The target is an SDR family NAD(P)-dependent oxidoreductase from Alphaproteobacteria, or possibly one domain of it: MKDFSGKIAVVTGGGSGIGRALVQALTSEGCSVAMCDIREADMLETVRIAEKTAVQGVKITTFVADVAQEKETLAFRDHTGEQHETDHVHLLFNNAGIGGGGSMINTP

The starting design is a 66-residue minibinder: IEEFVRDLLKLVLEVAERVEEGERPSIVVDVGSENLPPGERVRLTVVIKEELPLDEMARQILRHAQ

Here is the predicted structure of the unmutated complex.
Amino acid sequence: MKDFSGKIAVVTGGGSGIGRALVQALTSEGCSVAMCDIREADMLETVRIAEKTAVQGVKITTFVADVAQEKETLAFRDHTGEQHETDHVHLLFNNAGIGGGGSMINTP
Amino acid sequence: IEEFVRDLLKLVLEVAERVEEGERPSIVVDVGSENLPPGERVRLTVVIKEELPLDEMARQILRHAQ
Repeated sequence: MKDFSGKIAVVTGGGSGIGRALVQALTSEGCSVAMCDIREADMLETVRIAEKTAVQGVKITTFVADVAQEKETLAFRDHTGEQHETDHVHLLFNNAGIGGGGSMINTP
Repeated sequence: IEEFVRDLLKLVLEVAERVEEGERPSIVVDVGSENLPPGERVRLTVVIKEELPLDEMARQILRHAQ
């Protein structure tokens, strides 16, 4: 993989903070993104931001899930495959954390 | 935040070039800083594969959440 163009990434916790920034940056580089978060409104704001800079042809999808709940993670898996018409992805950004779900944390 | 993400994506591409040869398929970054209370750290894990099957993706998501 030499660039993000034409790739598919999954971002957990895409509705805020680092996850939101990841979705915007990936889609501006030509990467399609499937994101999940516990709050739909937060993800819709991320979509609104990312669409302004997304490369033509990039797909951005949202799914409401608490990834600590197995059934919800499996449903997110299925939704991702259906919406992006794929049986695999290229990148997984695990950003949603234990006890910190949806919180924004800066990193050095 | 934007600079951290930019630097992270550069690192992702460097690692991804090596994955086809069986090298490190993931990057773990512990998100914490002196600007945060000690108990408010978040771990960011990046899994990089040429083809990451959806079942394995789900397993990695569940593992991270535990």

The site centers on a target strand, Leu91 to Asn94, with a largely nonpolar surface on either side. The binder's second strand pairs with it, and backbone hydrogen bonds run from target Asn94 back to Asp87 in the preceding loop. On one side, the binder's first helix lies against target Phe4, Ile18, Leu22, Leu26 and Phe93. On the other, its second helix covers target Val10, Thr73, Phe76 and Leu92, and binder Asp55 forms a salt bridge with target Arg77.

All structures and binding effects described here are computed, and none has been measured. Each mutant is built on, and compared with, the best design so far, called the incumbent. Substitutions always refer to the binder.

The first mutant, Glu50Thr, ranks level with the starting design in the prediction. In the loop after the binder's second strand, Glu50 only grazes target His88, Val89 and His90, and threonine still brushes both histidines. Little contact is at stake, and the substitution is not kept.

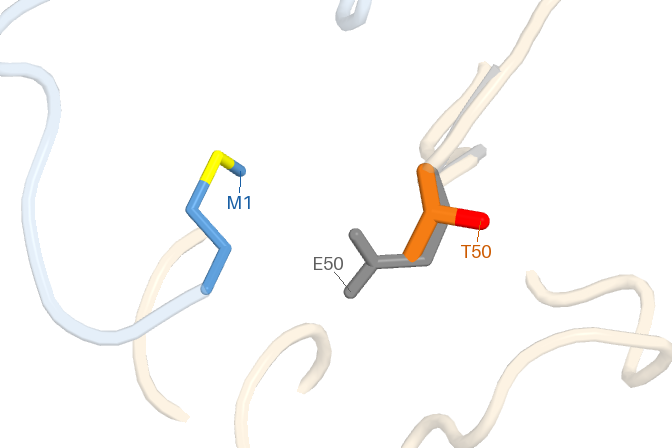
Glu50Thr near target Met1, with the old side chain in gray, the new one in orange and target residues in blue. Throughout, dashed lines are the polar contacts of just the one model drawn; the text counts only contacts that most of the models share.

Val47Met is predicted to leave binding about the same. Both residues pair with the backbone of target Leu92 and rest against that leucine, although binder Met57 loses its contact with target Val89 in the mutant. The strand appears to accommodate a longer, flexible nonpolar side chain without profiting from it. Val47 stays.

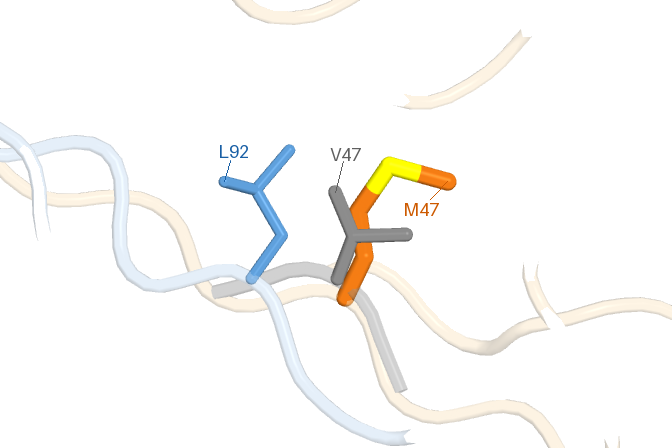
Val47Met beside target Leu92.

Ile48Gly also comes out even in the prediction, though the binder shifts on the target. Glycine gives up the packing against target Leu91, and binder residues 44 to 46 lose their hold on target Phe93, Asn94 and Asn95. In exchange, binder Ile27 makes backbone hydrogen bonds with target His90 and Leu92, and binder Val28 meets the same leucine. The tie may reflect this alternative pairing, so it does not show that Ile48 is dispensable in the original pose, which is retained.

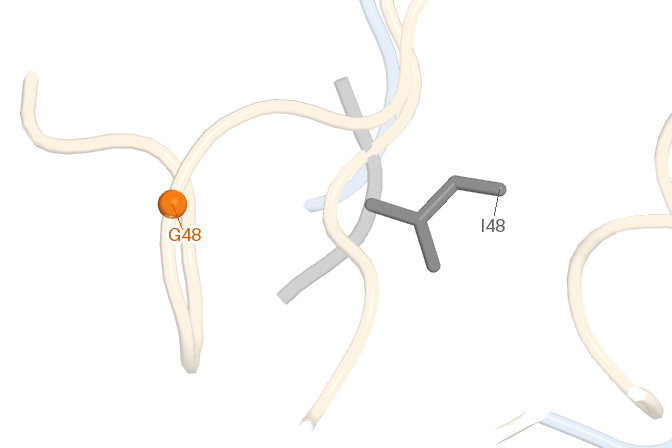
Ile48Gly, with the old binder laid onto the new pose and no target residue near enough to draw.

Ile1Tyr has no clear effect on predicted binding. At the binder's N-terminus, the aromatic ring lies against target Gly17 and Ile18 just as isoleucine does. Either side chain seems able to cover this patch, and the incumbent is unchanged.

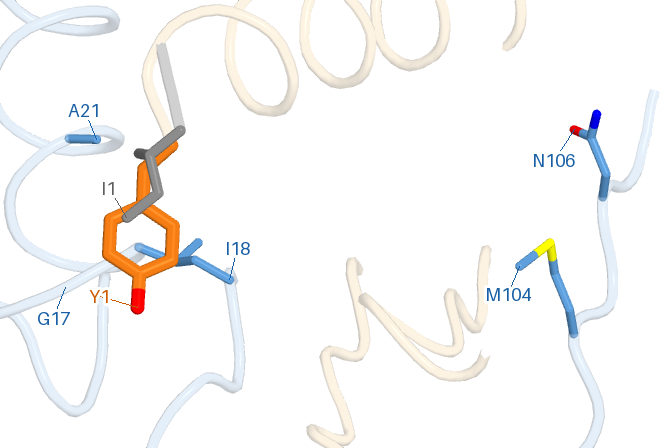
Ile1Tyr among target Gly17, Ile18, Ala21, Met104 and Asn106.

With Leu36Ile, the design again ranks about the same. Leu36, in a binder loop, touches target Ile105, whereas its isomer finds no lasting partner. That contact near the end of the target chain probably contributes little. Leucine remains.

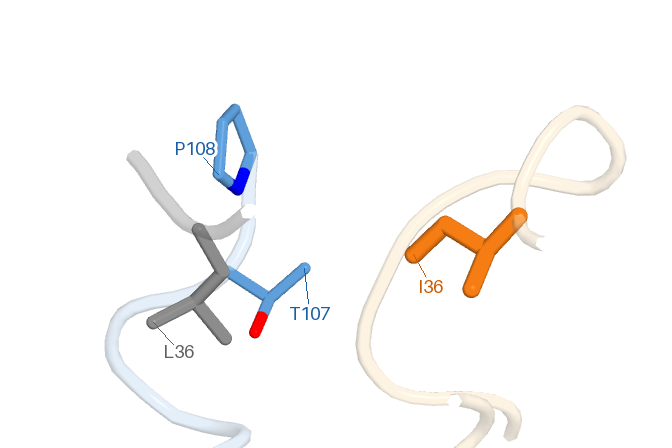
Leu36Ile near target Thr107 and Pro108, with the old binder laid onto the new pose.

Lys49Ser is predicted to boost binding. The residue sits just past the binder's second strand and keeps its backbone hydrogen bond with target His90, so the contacts do not explain the gain. One possibility is that a small, neutral side chain fits beside the histidine more easily than a long, charged one. This mutant becomes the incumbent.

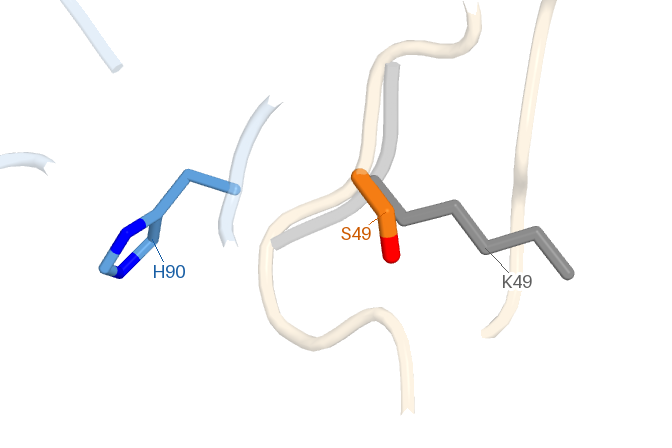
Lys49Ser beside target His90.

Leu36Ser + Glu40Leu + Ser49Glu is predicted to bind worse. Serine at 36 loses a faint contact with target Ile18, and neither residue at loop position 40 engages the target consistently. Glu49 preserves the backbone bond to target His90. A long, charged side chain at 49 may undo the benefit of serine, but the three substitutions cannot be separated, and none is carried forward.

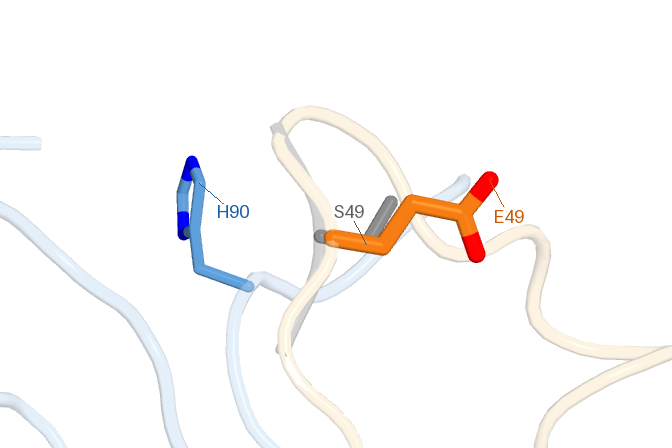
Ser49Glu beside target His90.

Arg43Lys + Glu50Thr + Met57Lys comes out far behind in the prediction. Strand position 43 only skims target Asn94 with either residue. Glu50, which in this incumbent hydrogen-bonds to the backbone of target Met1, loses that bond on becoming threonine. In the second helix, Met57 nestles among target Val10, Arg77, Val89 and Leu92. Lysine keeps Val10 and Arg77 and finds a hydrogen bond to target Thr80, but lets go of Val89 and Leu92. Placing a positive charge in a nonpolar pocket beside an arginine is the likeliest cost, though it is not tested alone. The incumbent stands.

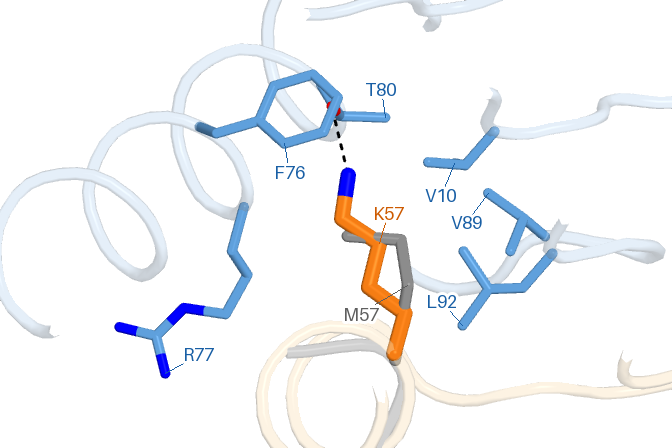
Met57Lys among target Val10, Phe76, Arg77, Thr80, Val89 and Leu92.

Glu17Gln makes no appreciable difference to predicted binding. Glu17, on the first helix, brushes target Met1, and glutamine brushes both Met1 and Lys2. Charge seems to matter little at this fringe of the interface, and the substitution is dropped.

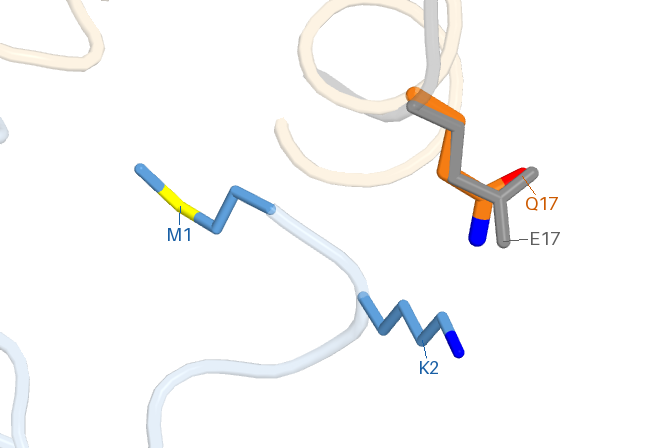
Glu17Gln near target Met1 and Lys2.

Thr45Val ranks higher in the prediction and becomes the incumbent. The backbone hydrogen bond from this strand position to target Asn94 persists, and elsewhere binder Ala16 gains one with target Met1. Valine has nearly the shape of threonine, with a methyl group in place of the hydroxyl. It may suit the paired strand by keeping the β-branching while removing a polar group, although no new local contact confirms this.

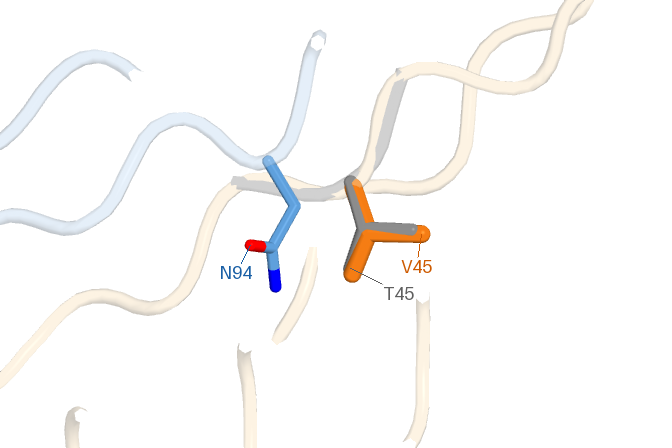
Thr45Val beside target Asn94.

Leu9Met + Ile61Trp + His64Tyr is predicted to diminish binding sharply. On the first helix, Met9 keeps target Phe4, Ala25 and Leu26 but trades Phe93 for the polar Glu29. On the second, Ile61 fits among target Thr12, Val67, Thr73, Phe76 and Leu92. Tryptophan loses Val67, spreads to Val10 and Arg77, and hydrogen-bonds to Asn94. Tyr64 still lies against target Asn94 but lacks the histidine's hydrogen bond to its backbone.

The losses extend to binder Gln60's bond with target Asn94, binder Ala65's packing on target Val67, and the backbone bond between binder Ala16 and target Met1. Two enlarged side chains may keep the second helix from seating properly, though Met9 could share the blame. All three substitutions are discarded.

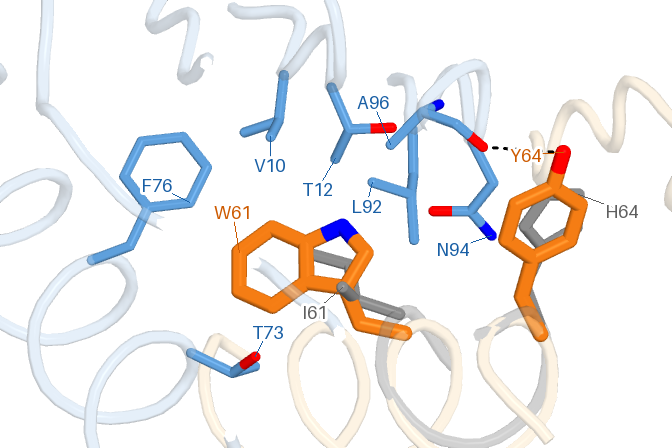
Ile61Trp + His64Tyr with target Val10, Thr12, Thr73, Phe76, Leu92, Asn94 and Ala96.

Ile61Thr is predicted to bind about as well as the incumbent. The smaller residue retains target Val67 and Thr73, gives up Thr12, Phe76 and Leu92, and hydrogen-bonds to Asn94. Nearby, binder Leu52 picks up target Leu92, while binder Gln60 loses it and binder Met57 loses target Val89. The new polar bond and the repacking may offset the missing nonpolar surface. Ile61 is retained.

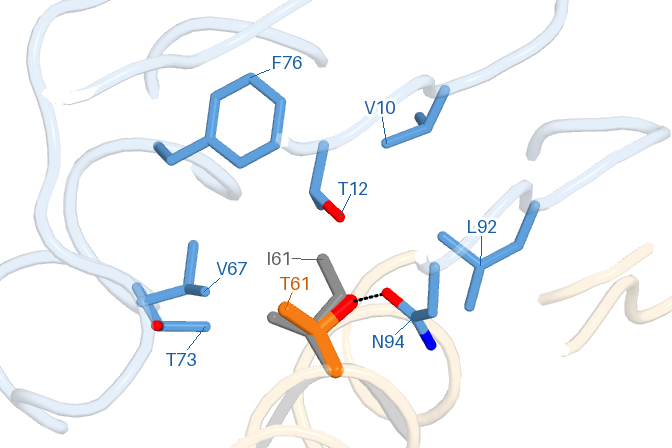
Ile61Thr among target Val10, Thr12, Val67, Thr73, Phe76, Leu92 and Asn94.

Glu40Tyr + Val47Trp + Met57Asp ranks far lower in the prediction, and the binder adopts a different pose. Tyr40 loses a marginal contact with target Ile105. Trp47 no longer pairs with target Leu92 and lies against Ile105 instead, while Asp57 makes none of methionine's contacts. A short carboxylate is a poor match for a nonpolar pocket, and an indole may be too bulky for a strand position that accepts methionine. Either could dislodge the binder, and the mutant is set aside.

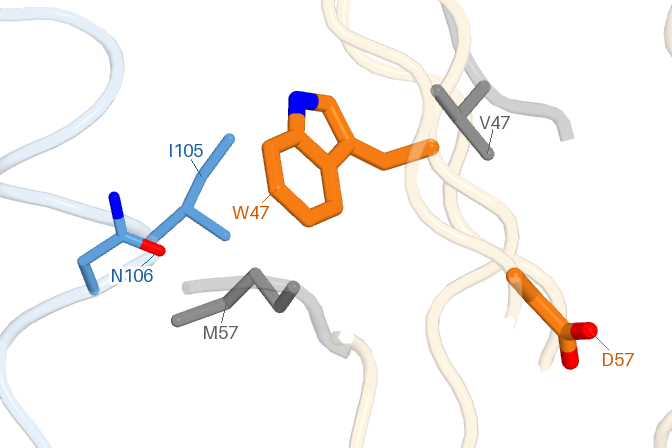
Val47Trp + Met57Asp with target Ile105 and Asn106, the old binder laid onto the new pose.

Val45Tyr + Pro53Asn + Gln66Leu comes out behind in the prediction. Tyr45 keeps the backbone bond to target Asn94, Asn53 grazes target Asp87 and His88 as proline does, and the terminal residue 66 remains free of the target. Packing changes around target Ile18, Ala21 and Leu22, with binder Val31 losing Ile18, and the backbone bond between binder Ala16 and target Met1 disappears. Giving up a compact strand residue or a rigid loop proline could be responsible, but the contacts do not settle the matter. The incumbent holds.

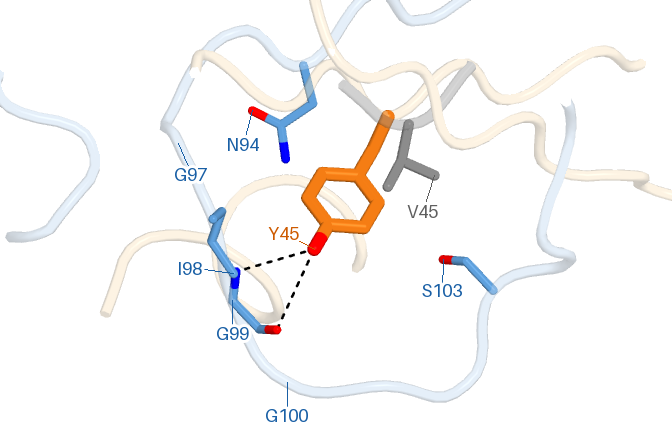
Val45Tyr with target Asn94, Gly97, Ile98, Gly99, Gly100 and Ser103.

Glu40Gln + Ile48Met + Ser49Tyr is predicted to bind much worse and is not kept. Gln40 loses the light touch on target Ile105, Met48 still meets target Leu91, and Tyr49 still pairs with target His90. Elsewhere, binder Ala16 loses its backbone bond to target Met1, and binder Gln60 leaves target Leu92. These modest changes hardly account for so large a fall. The result does fit a preference for a small residue at 49, where designs carrying lysine, glutamate or tyrosine all trail their serine counterparts, though only lysine is compared in isolation.

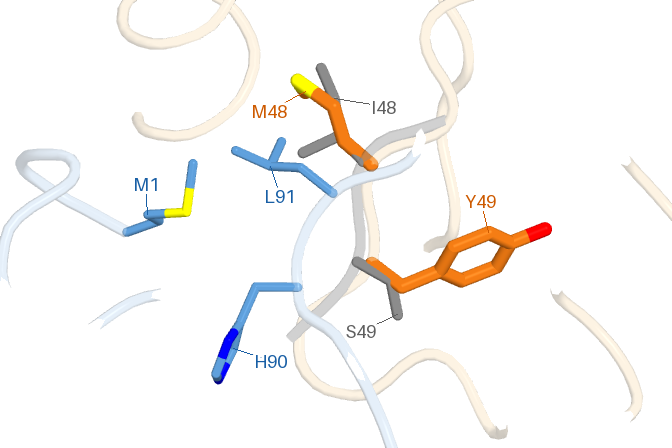
Ile48Met + Ser49Tyr with target Met1, His90 and Leu91.

Val31Ile + Glu51Arg + Gln60Arg comes out ahead in the prediction and replaces the incumbent. Ile31, on the first strand, continues to pack against target Ile18. Arg60 keeps the backbone-mediated hydrogen bond to target Asn94 but not the contact with Leu92. The clearest change is at loop position 51, where glutamate sits close to the like-charged target Asp87. Arginine turns that repulsion into a salt bridge while still lying against target His88. This is a plausible source of the gain, although the credit formally belongs to the three together.

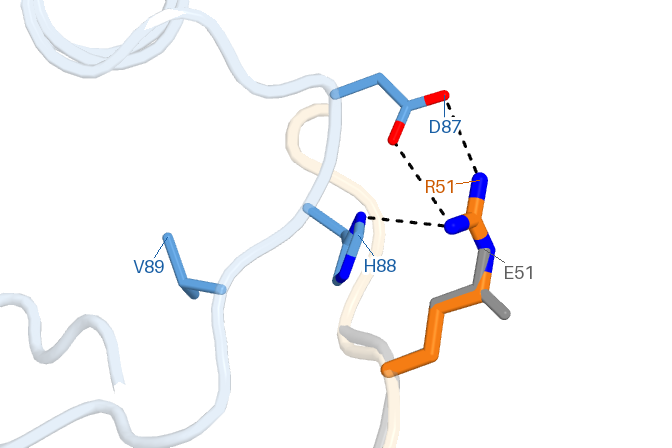
Glu51Arg with target Asp87, His88 and Val89.

This last mutant is the best design overall. It carries Val31Ile + Thr45Val + Lys49Ser + Glu51Arg + Gln60Arg, has a confidently modelled interface, and is predicted to bind far better than the starting design.

Its sequence is: IEEFVRDLLKLVLEVAERVEEGERPSIVVDIGSENLPPGERVRLVVVISERLPLDEMARRILRHAQ

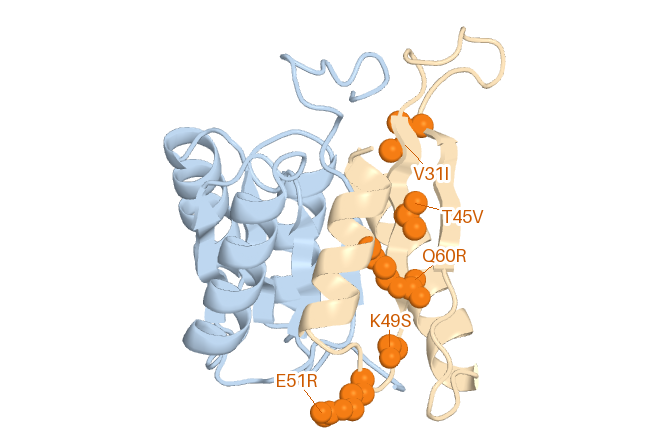
The final complex, with the target in pale blue, the binder in pale orange and the side chains that differ from the start as orange spheres.

For this target, the predictions favor a binder that pairs with the exposed strand and covers the nonpolar surfaces on both sides. Binder positions 45, 47, 49, 52 and 54 supply backbone hydrogen bonds to target Asn94, Leu92, His90, Val89 and Asp87. Valine is preferred at 45 and serine at 49, while 47 accepts valine or methionine. On the first helix, nonpolar residues at 4, 5, 9, 12 and 13 cover the surface from target Phe4 to Ile18. On the second, the favored arrangement has methionine at 57, isoleucine or threonine at 61, and histidine at 64 bonding to the backbone of target Asn94. Charges at the rim are complementary, with binder Arg51 facing target Asp87 and binder Asp55 facing target Arg77.

The predictions argue against a charge at 57, an acid at 51, long or bulky residues at 49, and large aromatics at 45, 47, 61 and 64. Most of these warnings come from combined substitutions and remain inferences. The changes tried singly at the peripheral positions 1, 17, 36 and 50 offer no predicted gain.